# Antibody substitutions against a MaoC family dehydratase

The starting design is an antibody Fv set against a MaoC family dehydratase from Alphaproteobacteria. VH lies along the target's N-terminal helix and adjoining loop, while VL reaches across neighbouring strands. The structures and binding effects, however plausible, are only computed predictions.

Target: MPAVDRAYVGHRFRPVAAVVEPRRLHAFFKAIGETNPAVIDPDESGLVAIPPTYLFCLEMLDADNPFGFVEEIGIGIGDILHADQSFTYHRPVHVGDRLTFQARVSDIFDKKNGQLTFVIQHVAVTDQNGRLAAEIRRTFVIKQEAPLQ

Starting design: VH: QVQLLESGGKLVKPGGSLRLSCAASGFTFRDYMMIWIRQAPGKGLEWISYINRFPKRKIYADSLMGRFTISRDNAKNSLYLQMNSLRTEDTAVYYCARLVNEPGDDPSDKLYFDHWGQGTLVTVSS VL: DIVMTQSPLSLPVTPGEPASISCRSSQSLQDFDGINFLEWYLQKPGQSPQLLIYLASNRASGVPDRFSGSGSGTDFTLKISRVEAEDAGVYYCMQDYLLPDTFGGGTKVEIK

Computed backbone of the complex, before any changes:
Amino acid sequence: MPAVDRAYVGHRFRPVAAVVEPRRLHAFFKAIGETNPAVIDPDESGLVAIPPTYLFCLEMLDADNPFGFVEEIGIGIGDILHADQSFTYHRPVHVGDRLTFQARVSDIFDKKNGQLTFVIQHVAVTDQNGRLAAEIRRTFVIKQEAPLQ
Amino acid sequence: QVQLLESGGKLVKPGGSLRLSCAASGFTFRDYMMIWIRQAPGKGLEWISYINRFPKRKIYADSLMGRFTISRDNAKNSLYLQMNSLRTEDTAVYYCARLVNEPGDDPSDKLYFDHWGQGTLVTVSS
Amino acid sequence: DIVMTQSPLSLPVTPGEPASISCRSSQSLQDFDGINFLEWYLQKPGQSPQLLIYLASNRASGVPDRFSGSGSGTDFTLKISRVEAEDAGVYYCMQDYLLPDTFGGGTKVEIK
């Protein structure tokens, strides 16, 4: 079975929405061992530092499988050698904000004579007013068992 | 050489239903994402819907409020739009178009709608 | 939704003279790689739209080099260096950065 089809470049995933809830955020800080009140409590405007990994957790709230989105484009979880994320922030996020995640496949390319396939996912994160708050670059490295023909 | 031909547009009463077709030729239809776009008389263009090649993923403009369904038959090189509960504001020329995703050194240079059909007119009136 | 605003709405042009059409978006169309998700289309009288420029500045195959696109972020421009009679029609910009994809209101170019 071909692991990845380059025709998926430009593929758009179903938008996902999640709310920045104070109880869930506080539980997340506890789980990662963060206890500093200056970090975990909102400031006077309701602004709180949202760790990058929490954005990913918010995105996955409706998912039965955290990697279900890669399976949508034909990638088996067992074929993933590496997964990486980087984040670009554009606007602050407040407790109570409703974030919408809009993902697309931005690129698919091969390395090492087709032995490795890189899949790049772009995720735009917008607030309740439709304003861009963050962007997530997600990279998957997929092992191919045989040359594509 | 690439050709897209819409058909099925006609006069329909409000509340009625209609199915549009788009016949594709001159390219490998099953390899492309497809879209529907409409243009009301004297108005600008409005995106309606996308469908991927498999065709598992379907995305709709919120303004349709669940009344339209996009589908495709890759064996027949055909794209469809099922329109239900039609309203007078649905009166428009409906176009199908394809999304380019041909391989190249920089795949991002190929994400655009390069070919449109001639359109089919849907009129919703009592 | 990203609002796309074109100006002018109507542009009468003498053949051989340059033309310039502006498109502004309500938020940036530029992604983290600097790619601007903005296309230009021309709809000639009685025809369906045809692609002129993709990703802000790249001419589509078969488009004459008198057409050029520029701009980034929220401000984009389509220029025609020397307008010809066959350039008459309505020009649309479109963003495909965020769903739903949205179009500008159009600029009607008329040959005087």
């Amino acid at each position: 079975m071909p692991a990845v089809d380059r025709a998926y470049v430009g593929h758009r995933f179903r938008p996902v929405a999640a709310v920045v809830e104070p109880r869930r955020l506080h539980a997340f800080f506890k789980a990662i061992g963060e206890t500093n009140p200056a970090v975990i409590d909102p400031d006077e405007s309701g602004l709180v530092a949202i760790p990058p990994t929490y954005l990913f957790c918010l995105e996955m709230l409706d998912a039965d499988n955290p990697f279900g989105f890669v399976e949508e484009i034909g990638i088996g979880i067992g074929d993933i050698l590496h997964a990486d994320q980087s984040f670009t922030y554009h606007r602050p996020v407040h407790v109570g904000d409703r974030l919408t995640f809009q993902a697309r496949v931005s690129d698919i390319f091969d390395k090492k004579n087709g032995q490795l396939t890189f899949v790049i996912q772009h995720v735009a994160v917008t607030d309740q007013n439709g304003r861009l708050a963050a962007e997530i670059r997600r990279t998957f490295v997929i092992k191919q068992e045989a040359p594509l023909q | 050489q690439v050709q897209l031909l819409e058909s099925g547009g006609k006069l329909v009463k409000p509340g009625g239903s209609l199915r549009l077709s788009c016949a594709a030729s001159g390219f490998t239809f099953r390899d492309y994402m497809m879209i529907w776009i409409r243009q009301a008389p004297g108005k600008g263009l409005e995106w309606i819907s996308y469908i991927n090649r498999f065709p598992k993923r379907k995305i709709y403009a919120d303004s349709l409020m669940g009344r339209f369904t996009i589908s495709r038959d890759n064996a027949k090189n055909s794209l469809y739009l099922q329109m239900n509960s039609l309203r007078t504001e649905d009166t428009a020329v409906y176009y199908c178009a394809r999304l380019v995703n041909e391989p190249g050194d920089d795949p991002s240079d190929k994400l655009y709608f390069d070919h449109w059909g001639q359109g089919t007119l849907v009129t919703v009136s009592s | 939704d990203i609002v796309m605003t074109q100006s002018p709405l109507s542009l009468p042009v003498t053949p051989g003279e340059p033309a310039s059409i502006s498109c502004r978006s309500s938020q940036s169309l530029q992604d983290f790689d600097g790619i601007n998700f903005l296309e230009w289309y021309l709809q000639k009288p009685g025809q369906s739209p045809q692609l002129l420029i993709y990703l802000a500045s790249n001419r589509a195959s078969g488009v004459p080099d008198r057409f050029s696109g520029s701009g980034s972020g929220t401000d984009f421009t389509l220029k025609i260096s020397r307008v010809e009679a066959e350039d008459a029609g309505v020009y649309y910009c479109m963003q495909d950065y965020l769903l739903p994809d949205t179009f500008g209101g159009g600029t009607k170019v008329e040959i005087k």

Numbering is sequential along each chain. Antibody residues carry VH or VL; unprefixed residues belong to the target. At the outset, VH M33 and VH N52 rest on H11, VL D101 forms a salt bridge with R12, and VL F32 covers H122, E135, I136 and R137.

## VL L99Y

What verdict would you give VL L99Y for binding?

Prediction: Unfavourable; binding goes down. This CDR-L3 leucine packs against R12, and its backbone hydrogen-bonds to Q102. Tyrosine yields no reliable pose, perhaps because its ring is too large here.

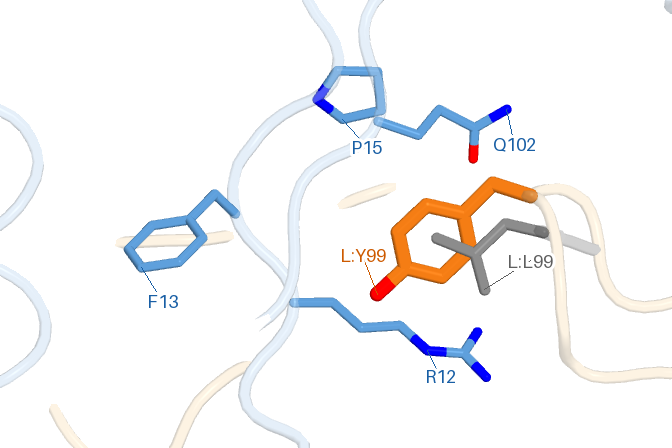
VL L99Y near R12 and Q102, with the old side chain gray, the new one orange and target residues blue. In every panel, a dashed line is a polar contact in that particular model; the text goes by what most predictions agree on, which may be fewer bonds.

## VH M33E

Rank VH M33E against the running best: which binds more strongly?

Prediction: The running best. The CDR-H1 methionine lies against H11, whereas the glutamate variant cannot be placed confidently. Burying a charge there may be costly.

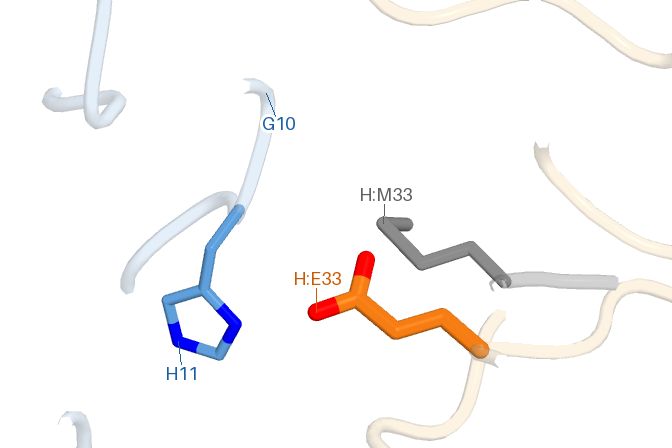
VH M33E beside G10 and H11.

## VH F54M, VH G104Y, VL F32E and VL D33Y

Good or bad for binding: these substitutions together?

Prediction: Bad. Originally, VH F54 meets Y8, VL F32 covers the patch around H122, and VH G104 and VL D33 graze R6 and R137 respectively. The variant's placement is uncertain. Glutamate near E135 could be repelled, but no substitution is isolated.

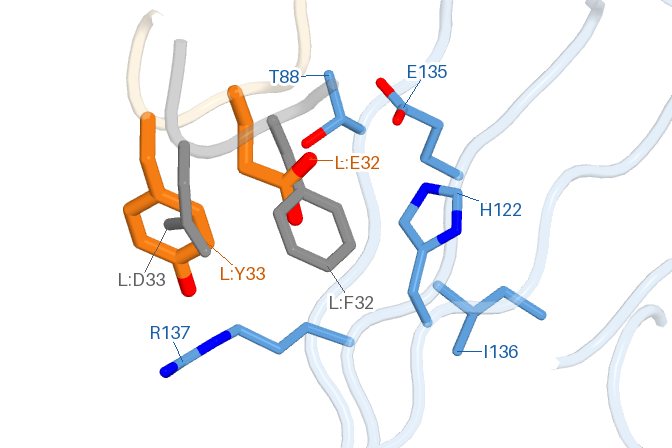
VL F32E and VL D33Y overlaid on the earlier pose, near H122, E135 and R137.

## VL F32W, VL D96L, VL Y97H and VL D101E

Does this combination strengthen, weaken or preserve binding?

Prediction: Weakens, by this estimate. It enlarges the ring over H122 and alters CDR-L3 residues that bond to R12, R104 and E135. No dependable pose emerges, so the responsible change is unknown.

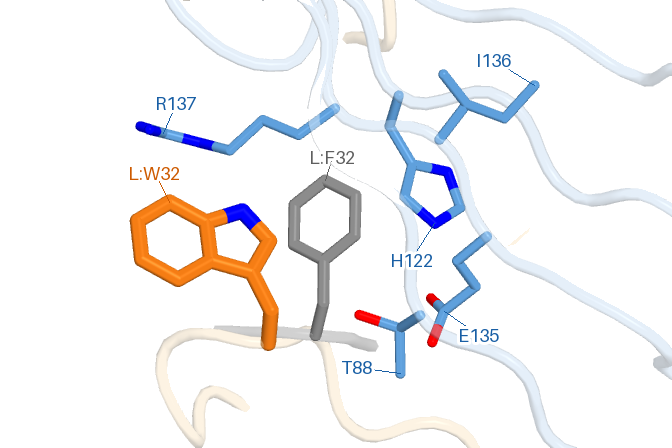
VL F32W overlaid on the earlier pose, near H122 and E135.

## VH M33H, VH F54M, VH R57K and VL F32R

Would one anticipate this variant binding less well than the running best?

Prediction: Yes, weaker binding is anticipated. Side chains touching H11, Y8, E72 and H122 all change at once. Lost packing could contribute, but without a trustworthy pose the cause stays open.

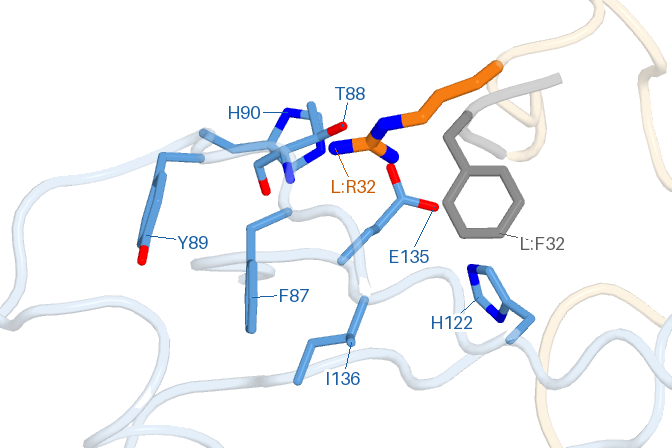
VL F32R overlaid on the earlier pose, near T88, H122 and E135.

## VH N101F

What is your verdict on VH N101F?

Prediction: Unfavourable. The CDR-H3 asparagine hydrogen-bonds to the backbone of A7. Phenylalanine's side chain cannot do that, which may explain why the variant finds no settled placement.

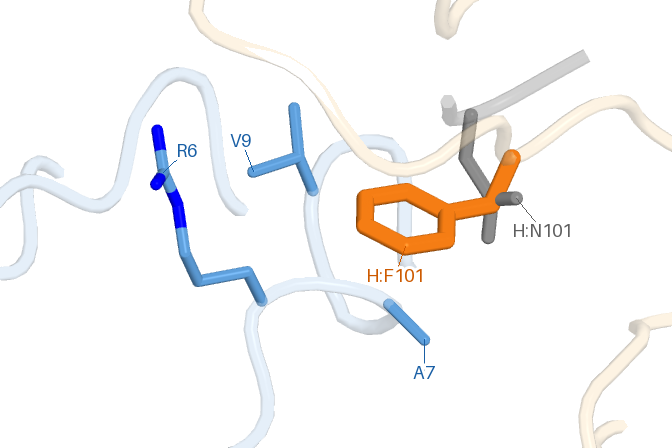
VH N101F beside R6, A7 and V9.

## VH R57Q

Which binds more strongly, VH R57Q or the running best?

Prediction: The variant appears stronger. The CDR-H2 arginine forms a salt bridge with E72 but sits near positively charged R14. Neutral glutamine still touches both, and relief from repulsion plausibly outweighs the lost bridge. It becomes the running best.

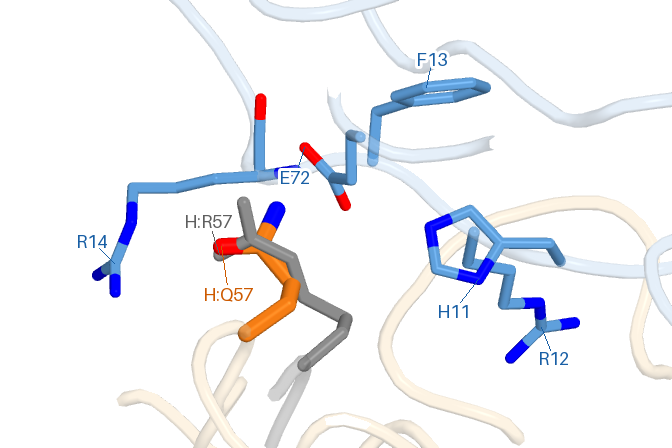
VH R57Q near R14 and E72.

## VH N52L

Is VH N52L good or bad for binding?

Prediction: Very bad. Asparagine in CDR-H2 nestles against H11, while leucine leaves the pose unresolved. This spot probably needs a compact polar group.

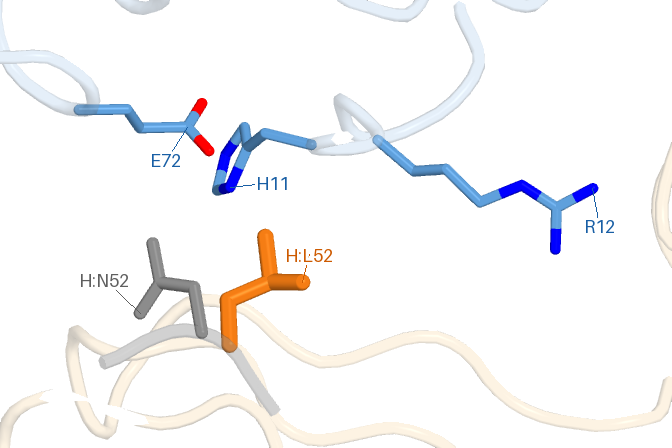
VH N52L near H11 and R12.

## VH F54N

What is your best estimate of how VH F54N affects binding?

Prediction: It strengthens binding greatly. Phenylalanine leans on Y8, whereas asparagine makes no lasting target contact. Elsewhere, VH N52 gains a hydrogen bond to H11, VH I59 reaches R14 as VH Q57 leaves it, and VL L99 meets P15. Removing the ring may let CDR-H2 seat better. The substitution is carried forward.

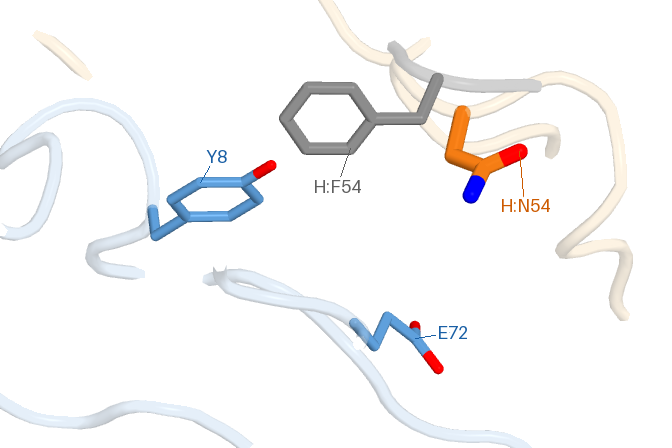
VH F54N near Y8 and E72.

## VL F32M

Would one expect VL F32M to bind less well?

Prediction: No, comparably. Methionine keeps this CDR-L1 position's packing and backbone hydrogen bond to E135, suggesting that a flexible hydrophobic chain can replace the ring. New VH contacts with R6, H11 and R12 bring no net benefit, and phenylalanine stays.

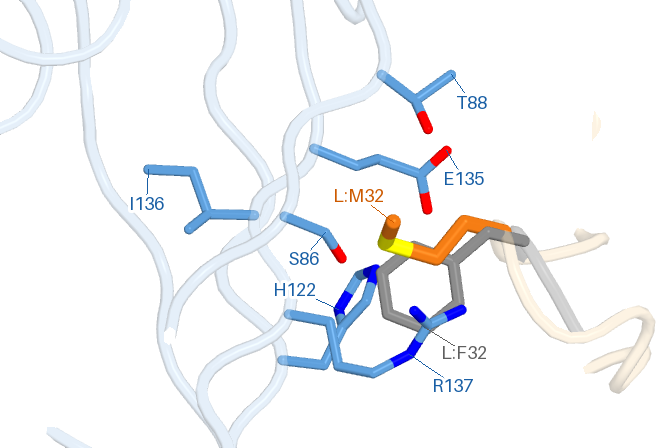
VL F32M against H122, E135, I136 and R137.

## VH R53L, VH L99Q, VH D109S and VL Y97F

What verdict would you give this set?

Prediction: Favourable; binding goes up. VH L53 trades a salt bridge with D5 for packing on A7 and Y8. In CDR-H3, two positions without steady contacts engage: VH Q99 hydrogen-bonds to the G10 backbone, and VH S109 to R104 and, backbone to backbone, S106. VL F97 loses the hydrogen bond to E135 but still packs against H122 and L132. All are carried forward, and none can be credited alone.

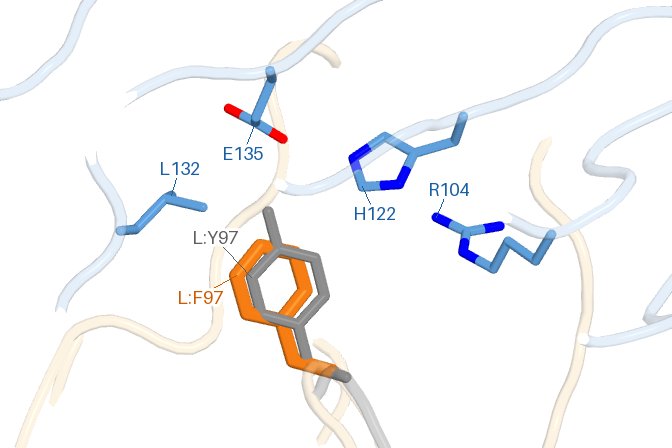
VL Y97F among R104, H122, L132 and E135.

## VH D31K

How does VH D31K rank against the running best?

Prediction: They look equivalent. The CDR-H1 aspartate touches A7 and sits near like-charged D5. Lysine forms a salt bridge with D5 but gives up A7, and the VL S26 backbone gains a bond to R131. Solvent exposure may blunt the bridge's value. Aspartate stays.

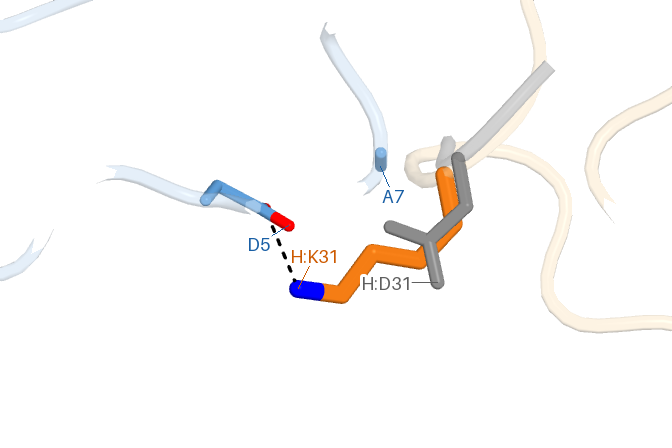
VH D31K near D5 and A7.

## VL F32M on the updated design

Good or bad for binding: VL F32M in this new background?

Prediction: Neither. Methionine touches T88 instead of I136 and keeps the other local contacts, while VH S109 loses its backbone bond to S106. The patch again seems to accept either side chain, and phenylalanine remains.

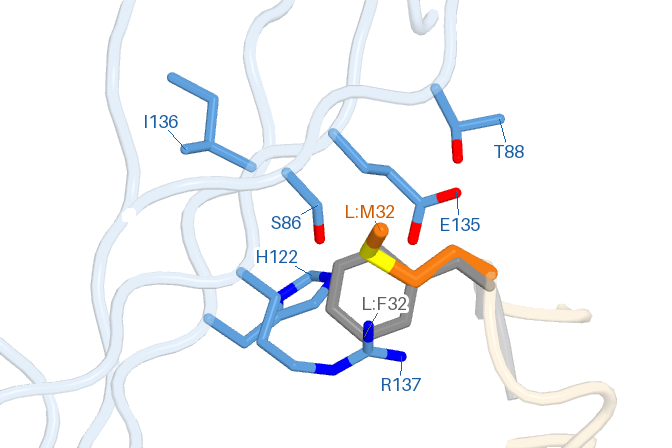
VL F32M near T88, H122 and E135.

## VH I59V

Would you estimate that VH I59V strengthens, weakens or preserves binding?

Prediction: Preserves it. In CDR-H2, the shorter valine touches P15 instead of R12 and R14, apparently an even exchange. Isoleucine is retained.

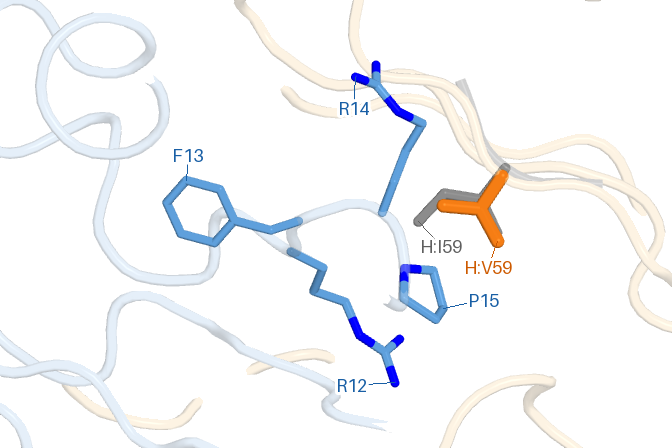
VH I59V near R12, R14 and P15.

## VH P107L, VL F37G, VL L98Q and VL L99G

Would one anticipate weaker binding from this variant?

Prediction: Yes, much weaker. VH P107 only brushes S106 and D107, but the VL residues pack against R104, T126 and R12 respectively. The variant has no credible pose. Stripping hydrophobic surface and adding flexible glycines are likely causes, though their effects cannot be separated.

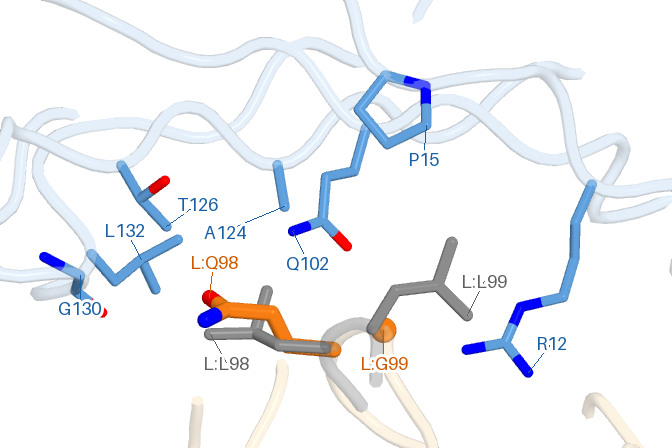
VL L98Q and VL L99G overlaid on the earlier pose, near R12, Q102 and T126.

## VH L111I

What verdict does VH L111I earn?

Prediction: Neutral; binding is flat. Isoleucine keeps this CDR-H3 position on G10 and R12 but loses R104, as does VH S109. Meanwhile VH I59 gains F13, perhaps compensating. Leucine stays.

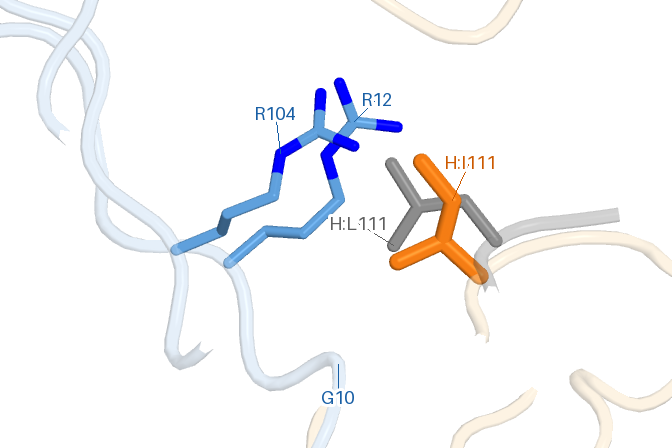
VH L111I near G10, R12 and R104.

## VH Y50G, VH S109R, VL D33Y and VL D96E

Rank this variant against the running best: which binds more strongly?

Prediction: The running best, by far. VH G50 abandons tyrosine's packing and hydrogen bond at R12. VH R109 still touches S106 but loses serine's hydrogen bonds and brings positive charge toward R104. VL Y33 replaces a salt bridge to R137 with a hydrogen bond. VL E96 adds a backbone bond to R104, while VH I59 loses R14. The losses probably act together.

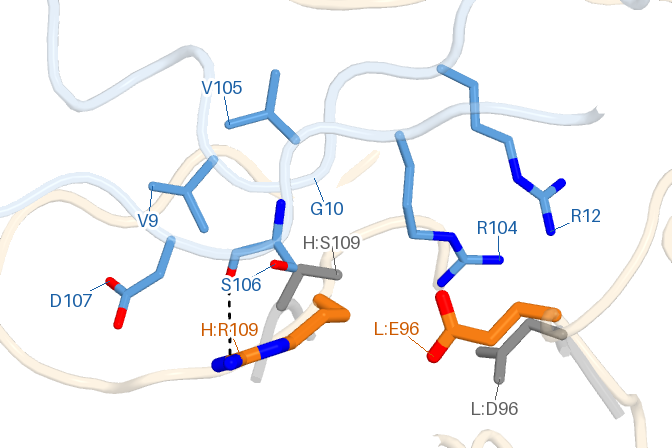
VH S109R and VL D96E near R12, R104 and S106.

## What this target wants

The overall best carries VH R53L, VH F54N, VH R57Q, VH L99Q, VH D109S and VL Y97F. It has a confidently modelled interface and is predicted to bind far better than the start.

Final design: VH: QVQLLESGGKLVKPGGSLRLSCAASGFTFRDYMMIWIRQAPGKGLEWISYINLNPKQKIYADSLMGRFTISRDNAKNSLYLQMNSLRTEDTAVYYCARQVNEPGDDPSSKLYFDHWGQGTLVTVSS VL: DIVMTQSPLSLPVTPGEPASISCRSSQSLQDFDGINFLEWYLQKPGQSPQLLIYLASNRASGVPDRFSGSGSGTDFTLKISRVEAEDAGVYYCMQDFLLPDTFGGGTKVEIK

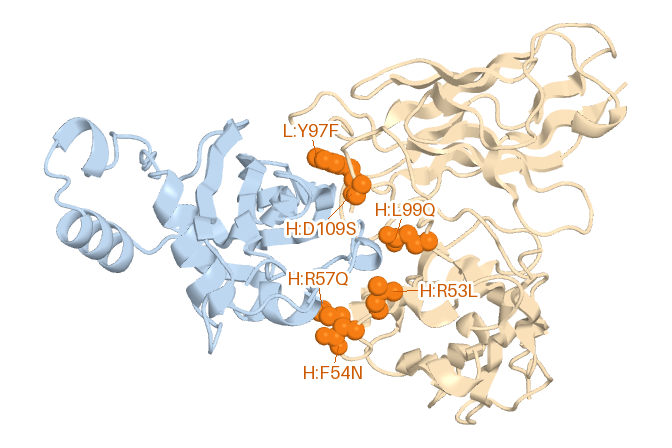
The whole final complex, with the target pale blue, the antibody pale orange and side chains that differ from the start as orange spheres.

Along the G10–R14 loop, the predictions favour methionine at VH 33, compact polar asparagine at VH 52, neutral glutamine at VH 57 and leucine at VL 99. Beside the helix, they prefer asparagine to phenylalanine at both VH 54 and VH 101.

On the strands, they favour hydrophobic cover, with either phenylalanine or methionine at VL 32. Aspartates at VL 31, VL 33 and VL 101 pair with R104, R137 and R12. These aspartates, VH Y50, VH L53, VH Q99, VH S109 and VL F97 suit the modelled interface, though their individual worth is untested.

The predictions argue against positive charge beside R14, glutamate or leucine replacing the partners of H11, and tyrosine at VL 99. Less certainly, they discourage glycine in place of side chains that pack against R12 and R104.